# Substitutions in a nanobody against a Sel1 repeat family protein

A tryptophan on one helix of the target, a Sel1 repeat family protein, offers its broad ring to the CDR3 loop of a nanobody. The surrounding site mixes nonpolar, polar and charged side chains. All structures and binding effects described here come from computation, not measurement.

Target sequence: MDYVLRRREPEASNTSDAAVADNPRQTAQWLLACAAQGELEAQALLGQILLDGHGIQRDPALARRWFSIAAARGHSMAINMLGRCHEHGWGGATDLPAALNCYQSAAAKGLDWAMYNQANLLATGRAGVVDLAQAFCLYQQAAELGHAKSMNLLGRFYEEGTVVLADPQTALEWFRRSAEGGDFRGQFSYAGRLLEQGDLTGAISWFNTALATGNLNFLRSASRTLQGLNHPELYDISQRYAQRTAELESSV

Starting nanobody: QVQLVESGGGLVQSGDSLRLSCTASGRSFLSLTMGWYRQAPGKRRELVADITFLGSTNYADSVKGRFTISRDNTKDTVYLQMNSLKPEDTAVYYCNAYEIYQKENYWGKGTQVTVSS

Computed backbone of the complex, before any changes:
Amino acid sequence: MDYVLRRREPEASNTSDAAVADNPRQTAQWLLACAAQGELEAQALLGQILLDGHGIQRDPALARRWFSIAAARGHSMAINMLGRCHEHGWGGATDLPAALNCYQSAAAKGLDWAMYNQANLLATGRAGVVDLAQAFCLYQQAAELGHAKSMNLLGRFYEEGTVVLADPQTALEWFRRSAEGGDFRGQFSYAGRLLEQGDLTGAISWFNTALATGNLNFLRSASRTLQGLNHPELYDISQRYAQRTAELESSV
Amino acid sequence: QVQLVESGGGLVQSGDSLRLSCTASGRSFLSLTMGWYRQAPGKRRELVADITFLGSTNYADSVKGRFTISRDNTKDTVYLQMNSLKPEDTAVYYCNAYEIYQKENYWGKGTQVTVSS
């Protein structure tokens, strides 16, 4: 495995090639060769670069086929990505029951992201089955492996008392761990709890941390939440959220 | 989850060398672009160097020619060889992993490097 991914082709006869331009194309060529030779990790990586178009023309249908090859050999991330292809219709039709089956298989192999993805489908019922008890168990398993997004969702189960007795103190600890693990939704959740406890300085610190890494969908929701609080001491941070949201919306 | 453990920091004198190491676990190392960032007191965290999952490297201008990033895929470890250290290199150095399937960043807790004149 290691030797195949370290191998580099000699530079093309062009003497002025930029390292960035040569590297993505050379990367794709090496992965194609390694995948053709049966290297399992290369087969999964090839699927990903085809999905993204990194050094190779984007081809989601071919990406799905390479993920299928690696998945058939038990590669847990390839199984998860095949599930993502089914969930989002990448390289084919959307098939949520198939996505759920892929996530279940990858989760059984111990992949925290697959536990999270399986739990999301079970909690929402998008794949035709609602099972909040199993979703809770999967979020807990992923959280115990250090999966920060699952920690945040687990905290919400304890906060709301969903399939478990409500336990705000347990919820607080999971939100803290999610925040420290780098999940911007967990950072926002934890900041909100610090605010409720009267720790304004700590709350603003975590709101700023979440702002720095939050995506557009999060920022839209978070901005509405902060504005709705109408809290005089949060005016500055609320304005920063609104400004960042507008910046991301205008950068299309 | 990706866990990152840094080592190799310390106090050295100007002109000295240090080698930082960062060992990754919890995910296939081949799916990770590894990097080193640093943060001096009162400054923003800045990229020092990174190395893609296939070994392509990139360096900040301030460290080119003095620092070398490398990875050992058999040990799931990335290294930063820091030569000709200067007082302005004083910072907490953080290991970073960018996971290509989920496009998520993971961070170590950091290791202090202090360069005295």

Residues are numbered sequentially along each chain, without an antibody numbering scheme. Each variant is built on the running best, initially the starting nanobody, and compared with it. Substitutions are always in the nanobody.

## Gln102 to Tyr

Changing Gln102 to Tyr in CDR3 is expected to enhance affinity. Glutamine rests against the target's Trp113. Tyrosine keeps that contact, reaches target Met77 and Arg84, and hydrogen-bonds to Asn80 and Asn117. A ring tipped with a hydroxyl seems to suit this mixed surface, even though the nanobody shifts and its Tyr106 loses a hydrogen bond to Trp113. This variant becomes the running best.

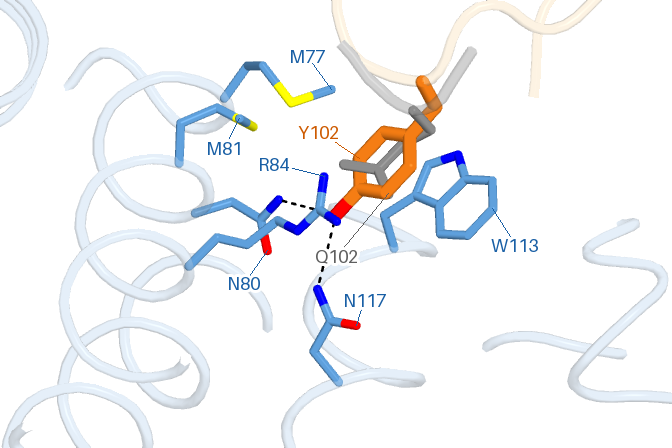
Gln102 to Tyr, with the old side chain gray, the new one orange, and target residues including Asn80, Trp113 and Asn117 blue. The close-ups each come from a single predicted structure, whose polar contacts are dashed; the text counts only contacts that most of the models share.

## Tyr98 to Trp, Tyr101 to Phe and Tyr102 to Leu

The variant combining Tyr98 to Trp, Tyr101 to Phe and Tyr102 to Leu, all in CDR3, ranks worse. Trp98 loses contact with target Arg7. Phe101 stays among the target's Ala44, Leu45, Gln48, Met77 and Met81 and adds Phe67, but cannot make tyrosine's hydrogen bond to the Leu45 backbone. Leu102 gives up target Arg84 and the bonds to Asn80 and Asn117. The missing polar contacts are a plausible cause.

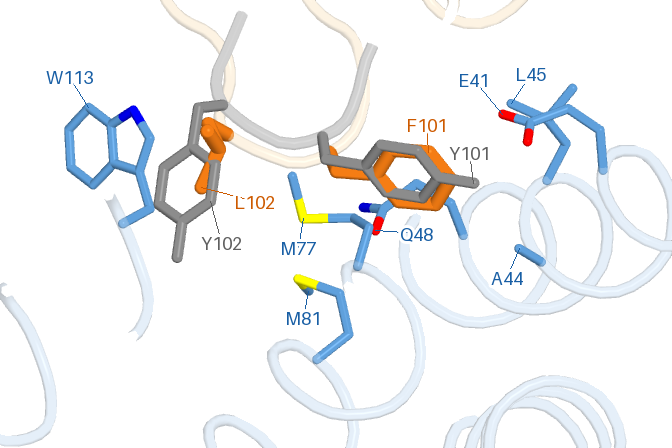
Tyr101 to Phe and Tyr102 to Leu beside target Leu45, Met77 and Trp113.

## Glu99 to Trp, Tyr102 to Leu and Asn105 to Asp

With Glu99 to Trp, Tyr102 to Leu and Asn105 to Asp in CDR3, predicted affinity is much lower. Glu99 only grazes target Met77, whereas Trp99 lies against both Met77 and Trp113. Leu102 retains tyrosine's packing partners without its hydrogen bonds, and Asp105 loses a faint contact with target Arg7. Extra nonpolar contact apparently does not make up for what this combination removes.

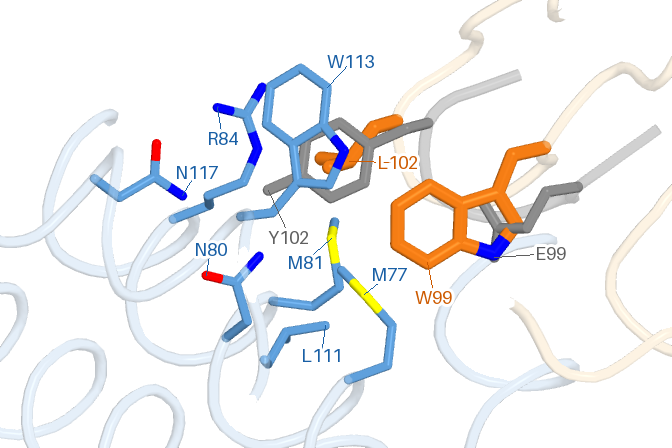
Tyr102 to Leu and Glu99 to Trp near target Met77, Arg84 and Trp113.

## Arg27 to Lys, Asn58 to Tyr and Tyr101 to Phe

Together, Arg27 to Lys, Asn58 to Tyr and Tyr101 to Phe are predicted to impair binding severely. In CDR1, Lys27 preserves the salt bridge to target Asp112. In CDR2, Tyr58 trades a light touch on target Asp17 for packing against Asp22, and Leu54 gains target Leu31. Phe101 again lacks the bond to the target backbone. That loss may contribute, but the contacts do not explain so large a drop.

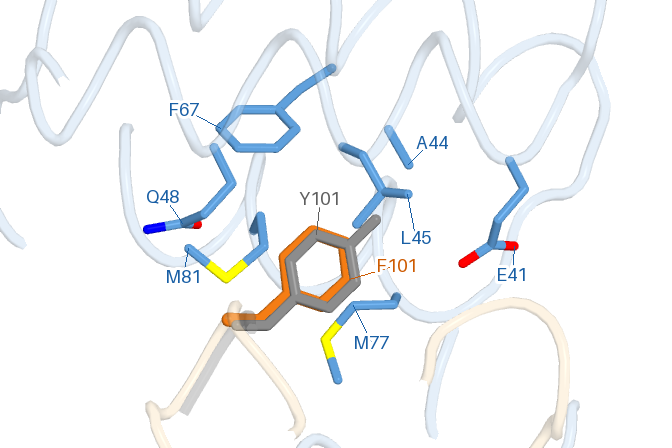
Tyr101 to Phe among target Ala44, Leu45, Gln48 and Met77.

## Tyr98 to Phe

On its own, Tyr98 to Phe leaves predicted affinity about the same. Tyrosine leans on the target's Arg7, while phenylalanine finds no stable partner, which suggests that neither the hydroxyl nor this contact matters much. The running best keeps Tyr98.

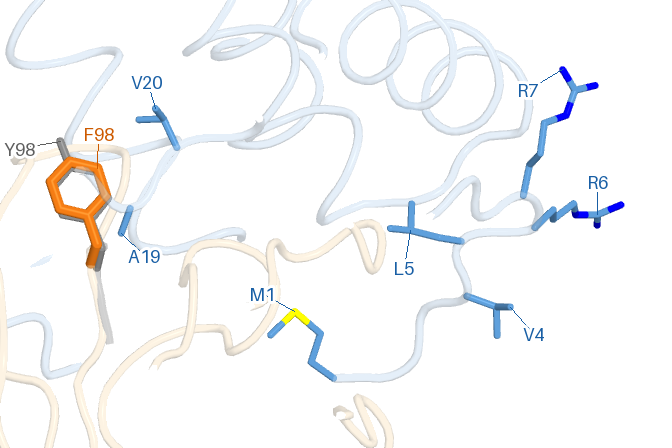
Tyr98 to Phe with target Leu5, Arg7 and Ala19.

## Phe53 to Ile

Changing Phe53 to Ile in CDR2 comes out level in the prediction. The ring sits against target Leu31, and the smaller isoleucine only brushes Thr27 and Leu45. An aromatic side chain appears dispensable here, but the substitution is not carried forward.

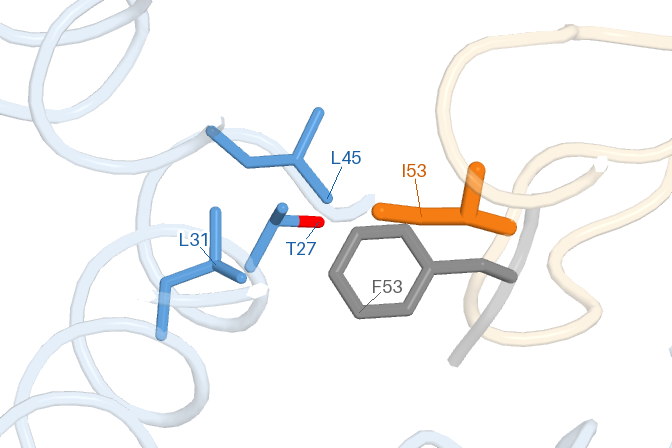
Phe53 to Ile beside target Thr27, Leu31 and Leu45.

## Thr52 to Ser, Tyr98 to Phe and Ile100 to Val

A variant with Thr52 to Ser, Tyr98 to Phe and Ile100 to Val ranks about the same as the running best, which stays in place. Position 52 in CDR2 has no lasting target contact either way. Phe98 moves from target Arg7 to Leu5 and Arg8, while the shorter Val100 loosens the contact with target Gln48. These small trims may be individually neutral or may offset one another.

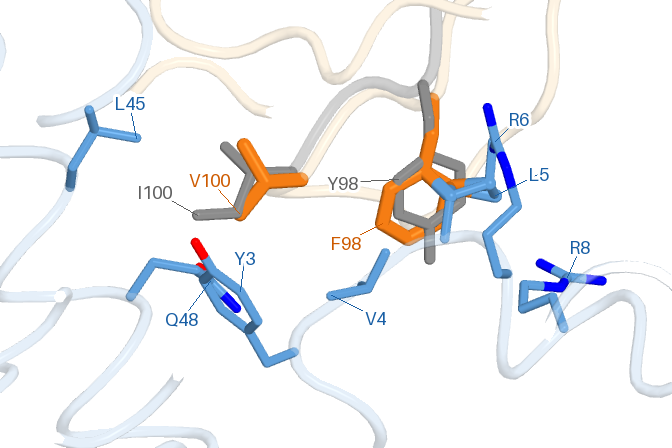
Tyr98 to Phe and Ile100 to Val with target Leu5, Arg8, Leu45 and Gln48.

## Thr57 to Leu, Asn58 to Tyr and Tyr101 to Arg

Combining Thr57 to Leu, Asn58 to Tyr and Tyr101 to Arg is expected to reduce affinity sharply. The nanobody cannot be placed reliably, so its new contacts are unknown. Beforehand, Thr57 and Asn58 make little or no contact, whereas Tyr101 occupies a largely nonpolar pocket between target helices. A charged arginine would probably fit poorly there, though it is not tested alone.

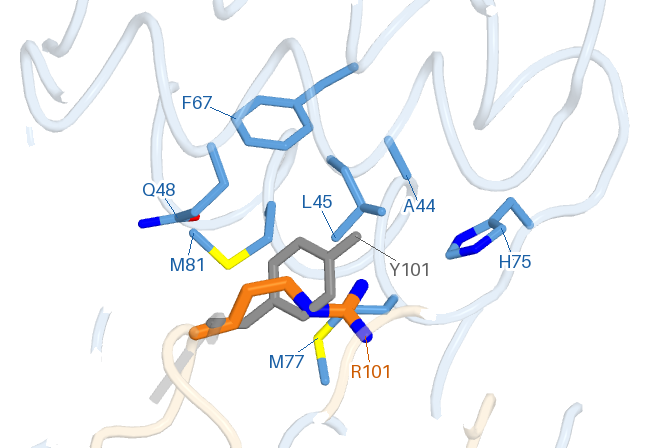
Tyr101 to Arg, laid onto the earlier design's pose, near target Leu45, Met77 and Met81.

## Thr57 to Arg

Predicted affinity after changing Thr57 to Arg is essentially unchanged. Neither side chain at this CDR2 position engages the target consistently, which may be why the added length and charge are tolerated. Thr57 stays.

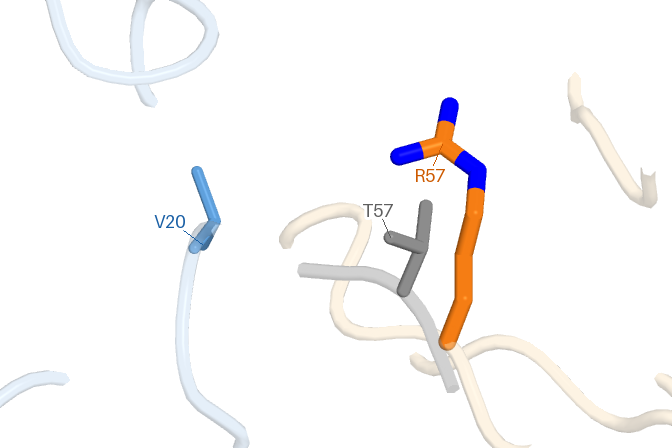
Thr57 to Arg, shown with target Val20.

## Ser31 to Tyr, Asp50 to Trp and Ser56 to Tyr

The variant carrying Ser31 to Tyr, Asp50 to Trp and Ser56 to Tyr comes out far behind in the prediction. In CDR1, where serine only skims target Leu45, Tyr31 meets Glu41 and Leu45 and hydrogen-bonds to Glu39. In CDR2, Trp50 scarcely reaches target Asp22, and Tyr56 swaps faint contacts with Val20 and Ala21 for faint ones with Asp22 and Gln26. The nanobody's Ser28 also loses its hydrogen bond to target Glu41. The added bulk may push the loops out of a better arrangement.

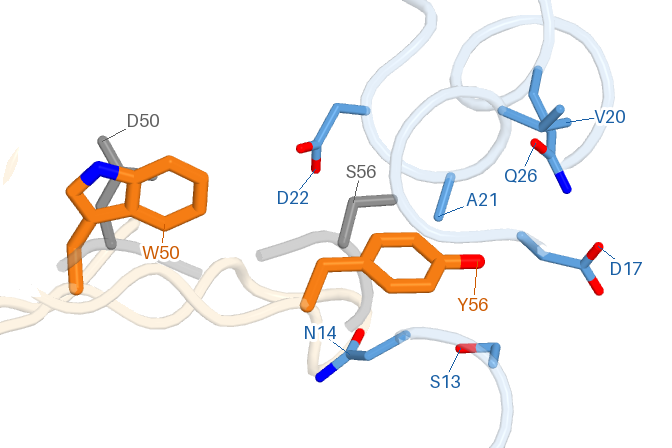
Ser56 to Tyr and Asp50 to Trp near target Val20, Ala21, Asp22 and Gln26.

## Leu54 to Met

Changing Leu54 to Met in CDR2 makes little difference to predicted binding. Methionine keeps leucine's contacts with target Thr27 and Trp30 and extends to Gln26. Touching more of the target does not guarantee a better ranking, and the running best retains leucine.

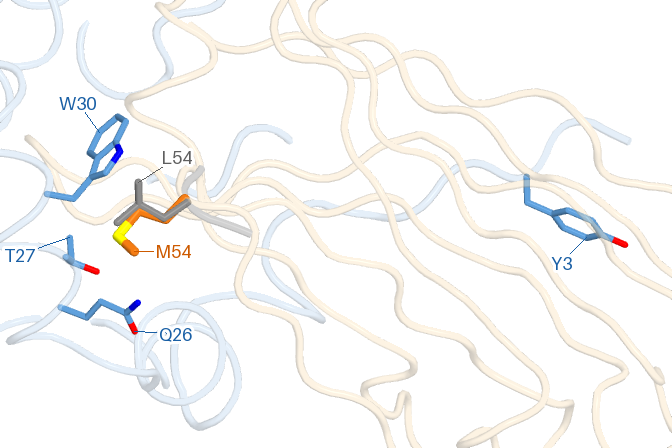
Leu54 to Met beside target Gln26, Thr27 and Trp30.

## Arg27 to Gln, Tyr98 to Phe and Tyr101 to Gly

With Arg27 to Gln, Tyr98 to Phe and Tyr101 to Gly, the nanobody ranks far worse. No trustworthy pose emerges, so any explanation rests on the old contacts. Neutral glutamine cannot form the salt bridge to target Asp112, and glycine has no side chain to fill the pocket around target Leu45. Since Tyr98 to Phe is neutral alone, these are the likelier causes.

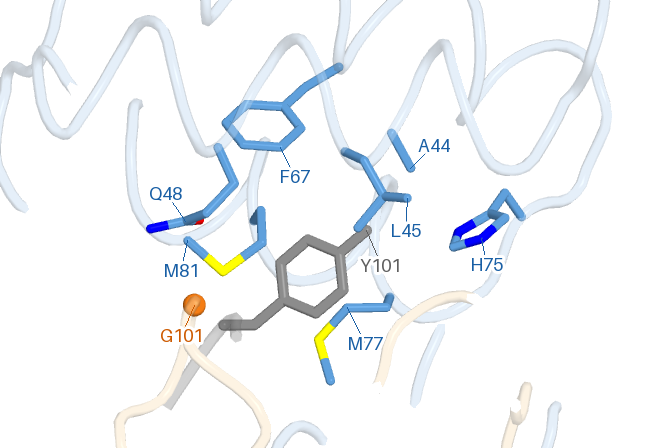
Tyr101 to Gly, laid onto the earlier design's pose, among target Leu45, Gln48 and Met77.

## Leu54 to Ile, Asn58 to Val and Tyr98 to Phe

The combination of Leu54 to Ile, Asn58 to Val and Tyr98 to Phe is predicted to improve binding. Ile54 adds target Gln26 to Thr27 and Trp30, while Phe98 leaves target Arg7 and just reaches Arg8. Where Asn58 hardly meets the target, Val58 settles against Ala19, Val20 and Ala21. Matching a compact nonpolar side chain to this nonpolar loop is an attractive explanation, but no variant isolates it. All three substitutions enter the running best.

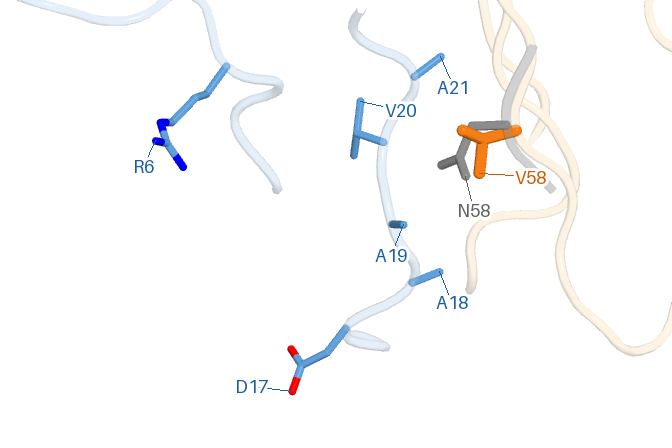
Asn58 to Val with target Asp17, Ala19, Val20 and Ala21.

## Ile54 to Leu, Phe98 to Tyr and Tyr101 to Phe

Returning Ile54 to Leu and Phe98 to Tyr while changing Tyr101 to Phe lowers predicted affinity. Leu54 holds only target Trp30, and Tyr98 makes a marginal contact with target Arg7. Phe101 keeps its neighbors but loses the bond to the Leu45 backbone. As the pose moves, the nanobody's Thr52 and Val58 part from target Ala21 and Val20, respectively. Looser CDR2 packing and the missing hydroxyl could both contribute.

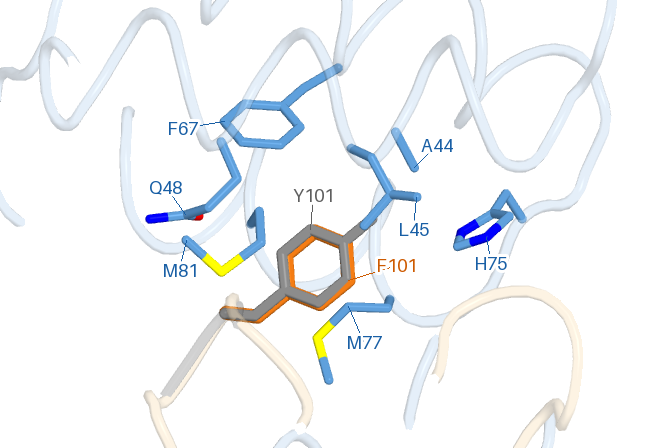
Tyr101 to Phe near target Leu45, Gln48, Met77 and Met81.

## Thr52 to Ser, Phe53 to Ile and Ile100 to His

The variant with Thr52 to Ser, Phe53 to Ile and Ile100 to His comes out ahead in the prediction and becomes the running best. The substituted residues' own contacts do not show why. Ser52 still meets target Ala21, Ile53 keeps Thr27 but loses Trp30 and Leu31, and His100 exchanges packing against Leu45 for glancing contacts with Ala19, Leu45 and Gln48.

The benefit may come from the nanobody reseating. Its Ser31 now rests against target Glu41 and Leu45, and its Thr33 against Ala19, although Val58 loses target Ala19 and Tyr101 loses target Met81.

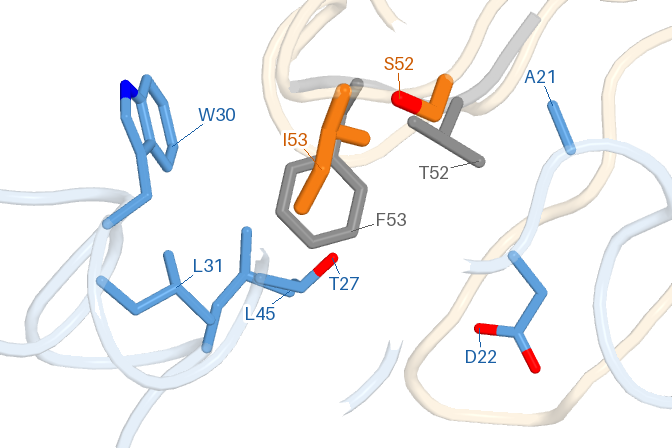
Phe53 to Ile and Thr52 to Ser with target Ala21, Thr27, Trp30 and Leu31.

## Ile54 to Tyr, Ser56 to Tyr and Glu99 to Arg

Changing Ile54 to Tyr, Ser56 to Tyr and Glu99 to Arg is expected to reduce affinity greatly. The modelled complex is too uncertain to yield contacts. In the running best, Ile54 fits against the target helix bearing Trp30, Ser56 hydrogen-bonds to target Asn23, and Glu99 lies at the edge of target Met77. Large rings may crowd CDR2, and the charge reversal may disturb CDR3.

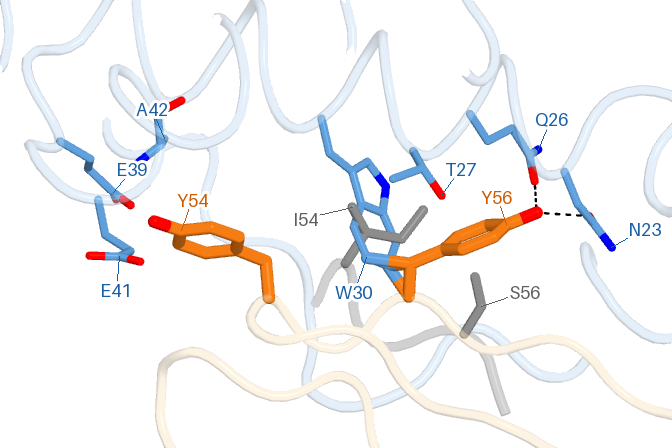
Ile54 to Tyr and Ser56 to Tyr, laid onto the earlier design's pose, near target Asn23, Gln26, Thr27 and Trp30.

## The final design and what the target wants

The overall best carries Thr52 to Ser, Phe53 to Ile, Leu54 to Ile, Asn58 to Val, Tyr98 to Phe, Ile100 to His and Gln102 to Tyr. It ranks far better than the starting nanobody, and its interface is predicted with confidence.

Final nanobody: QVQLVESGGGLVQSGDSLRLSCTASGRSFLSLTMGWYRQAPGKRRELVADISIIGSTVYADSVKGRFTISRDNTKDTVYLQMNSLKPEDTAVYYCNAFEHYYKENYWGKGTQVTVSS

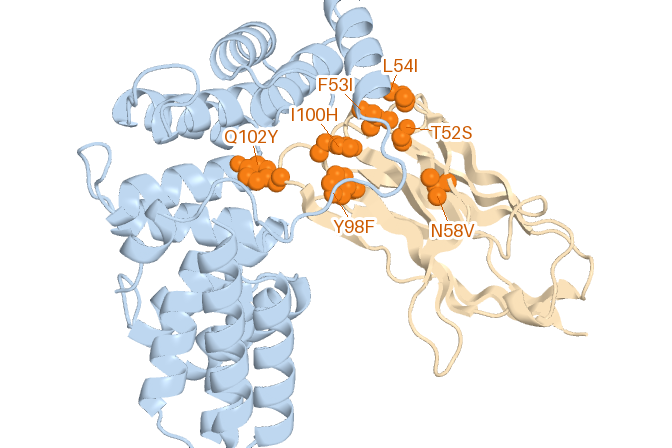
The whole final complex, with the target pale blue, the nanobody pale orange, and side chains that differ from the start as orange spheres.

The predictions favor tyrosines at nanobody positions 101 and 102, where each combines ring packing with hydrogen bonding. Tyr101 fills the pocket around target Leu45 and, in the final design, bonds to that residue's backbone and to Glu41. Tyr102 lies against target Met77, Arg84 and Trp113 while bonding to Asn80 and Asn117. It is the only substitution predicted to help when made alone. Nearby, the nanobody's Arg27 and Lys103 pair with target Asp112 and Asp52, though the value of these charges is not tested separately.

In CDR2, the predictions favor modestly sized side chains: an aliphatic residue at 54 against target Trp30, valine at 58 against Val20 and Ala21, and serine at 56 within reach of Asn23. Positions 53, 57 and 98 appear more tolerant, each accepting a lone substitution with little predicted effect.

The changes to avoid are replacing either central tyrosine and introducing large aromatics at positions 50, 54, 56 or 58. Every variant that does so falls behind in the prediction, although each also carries other substitutions, so the evidence lies in the repeated pattern.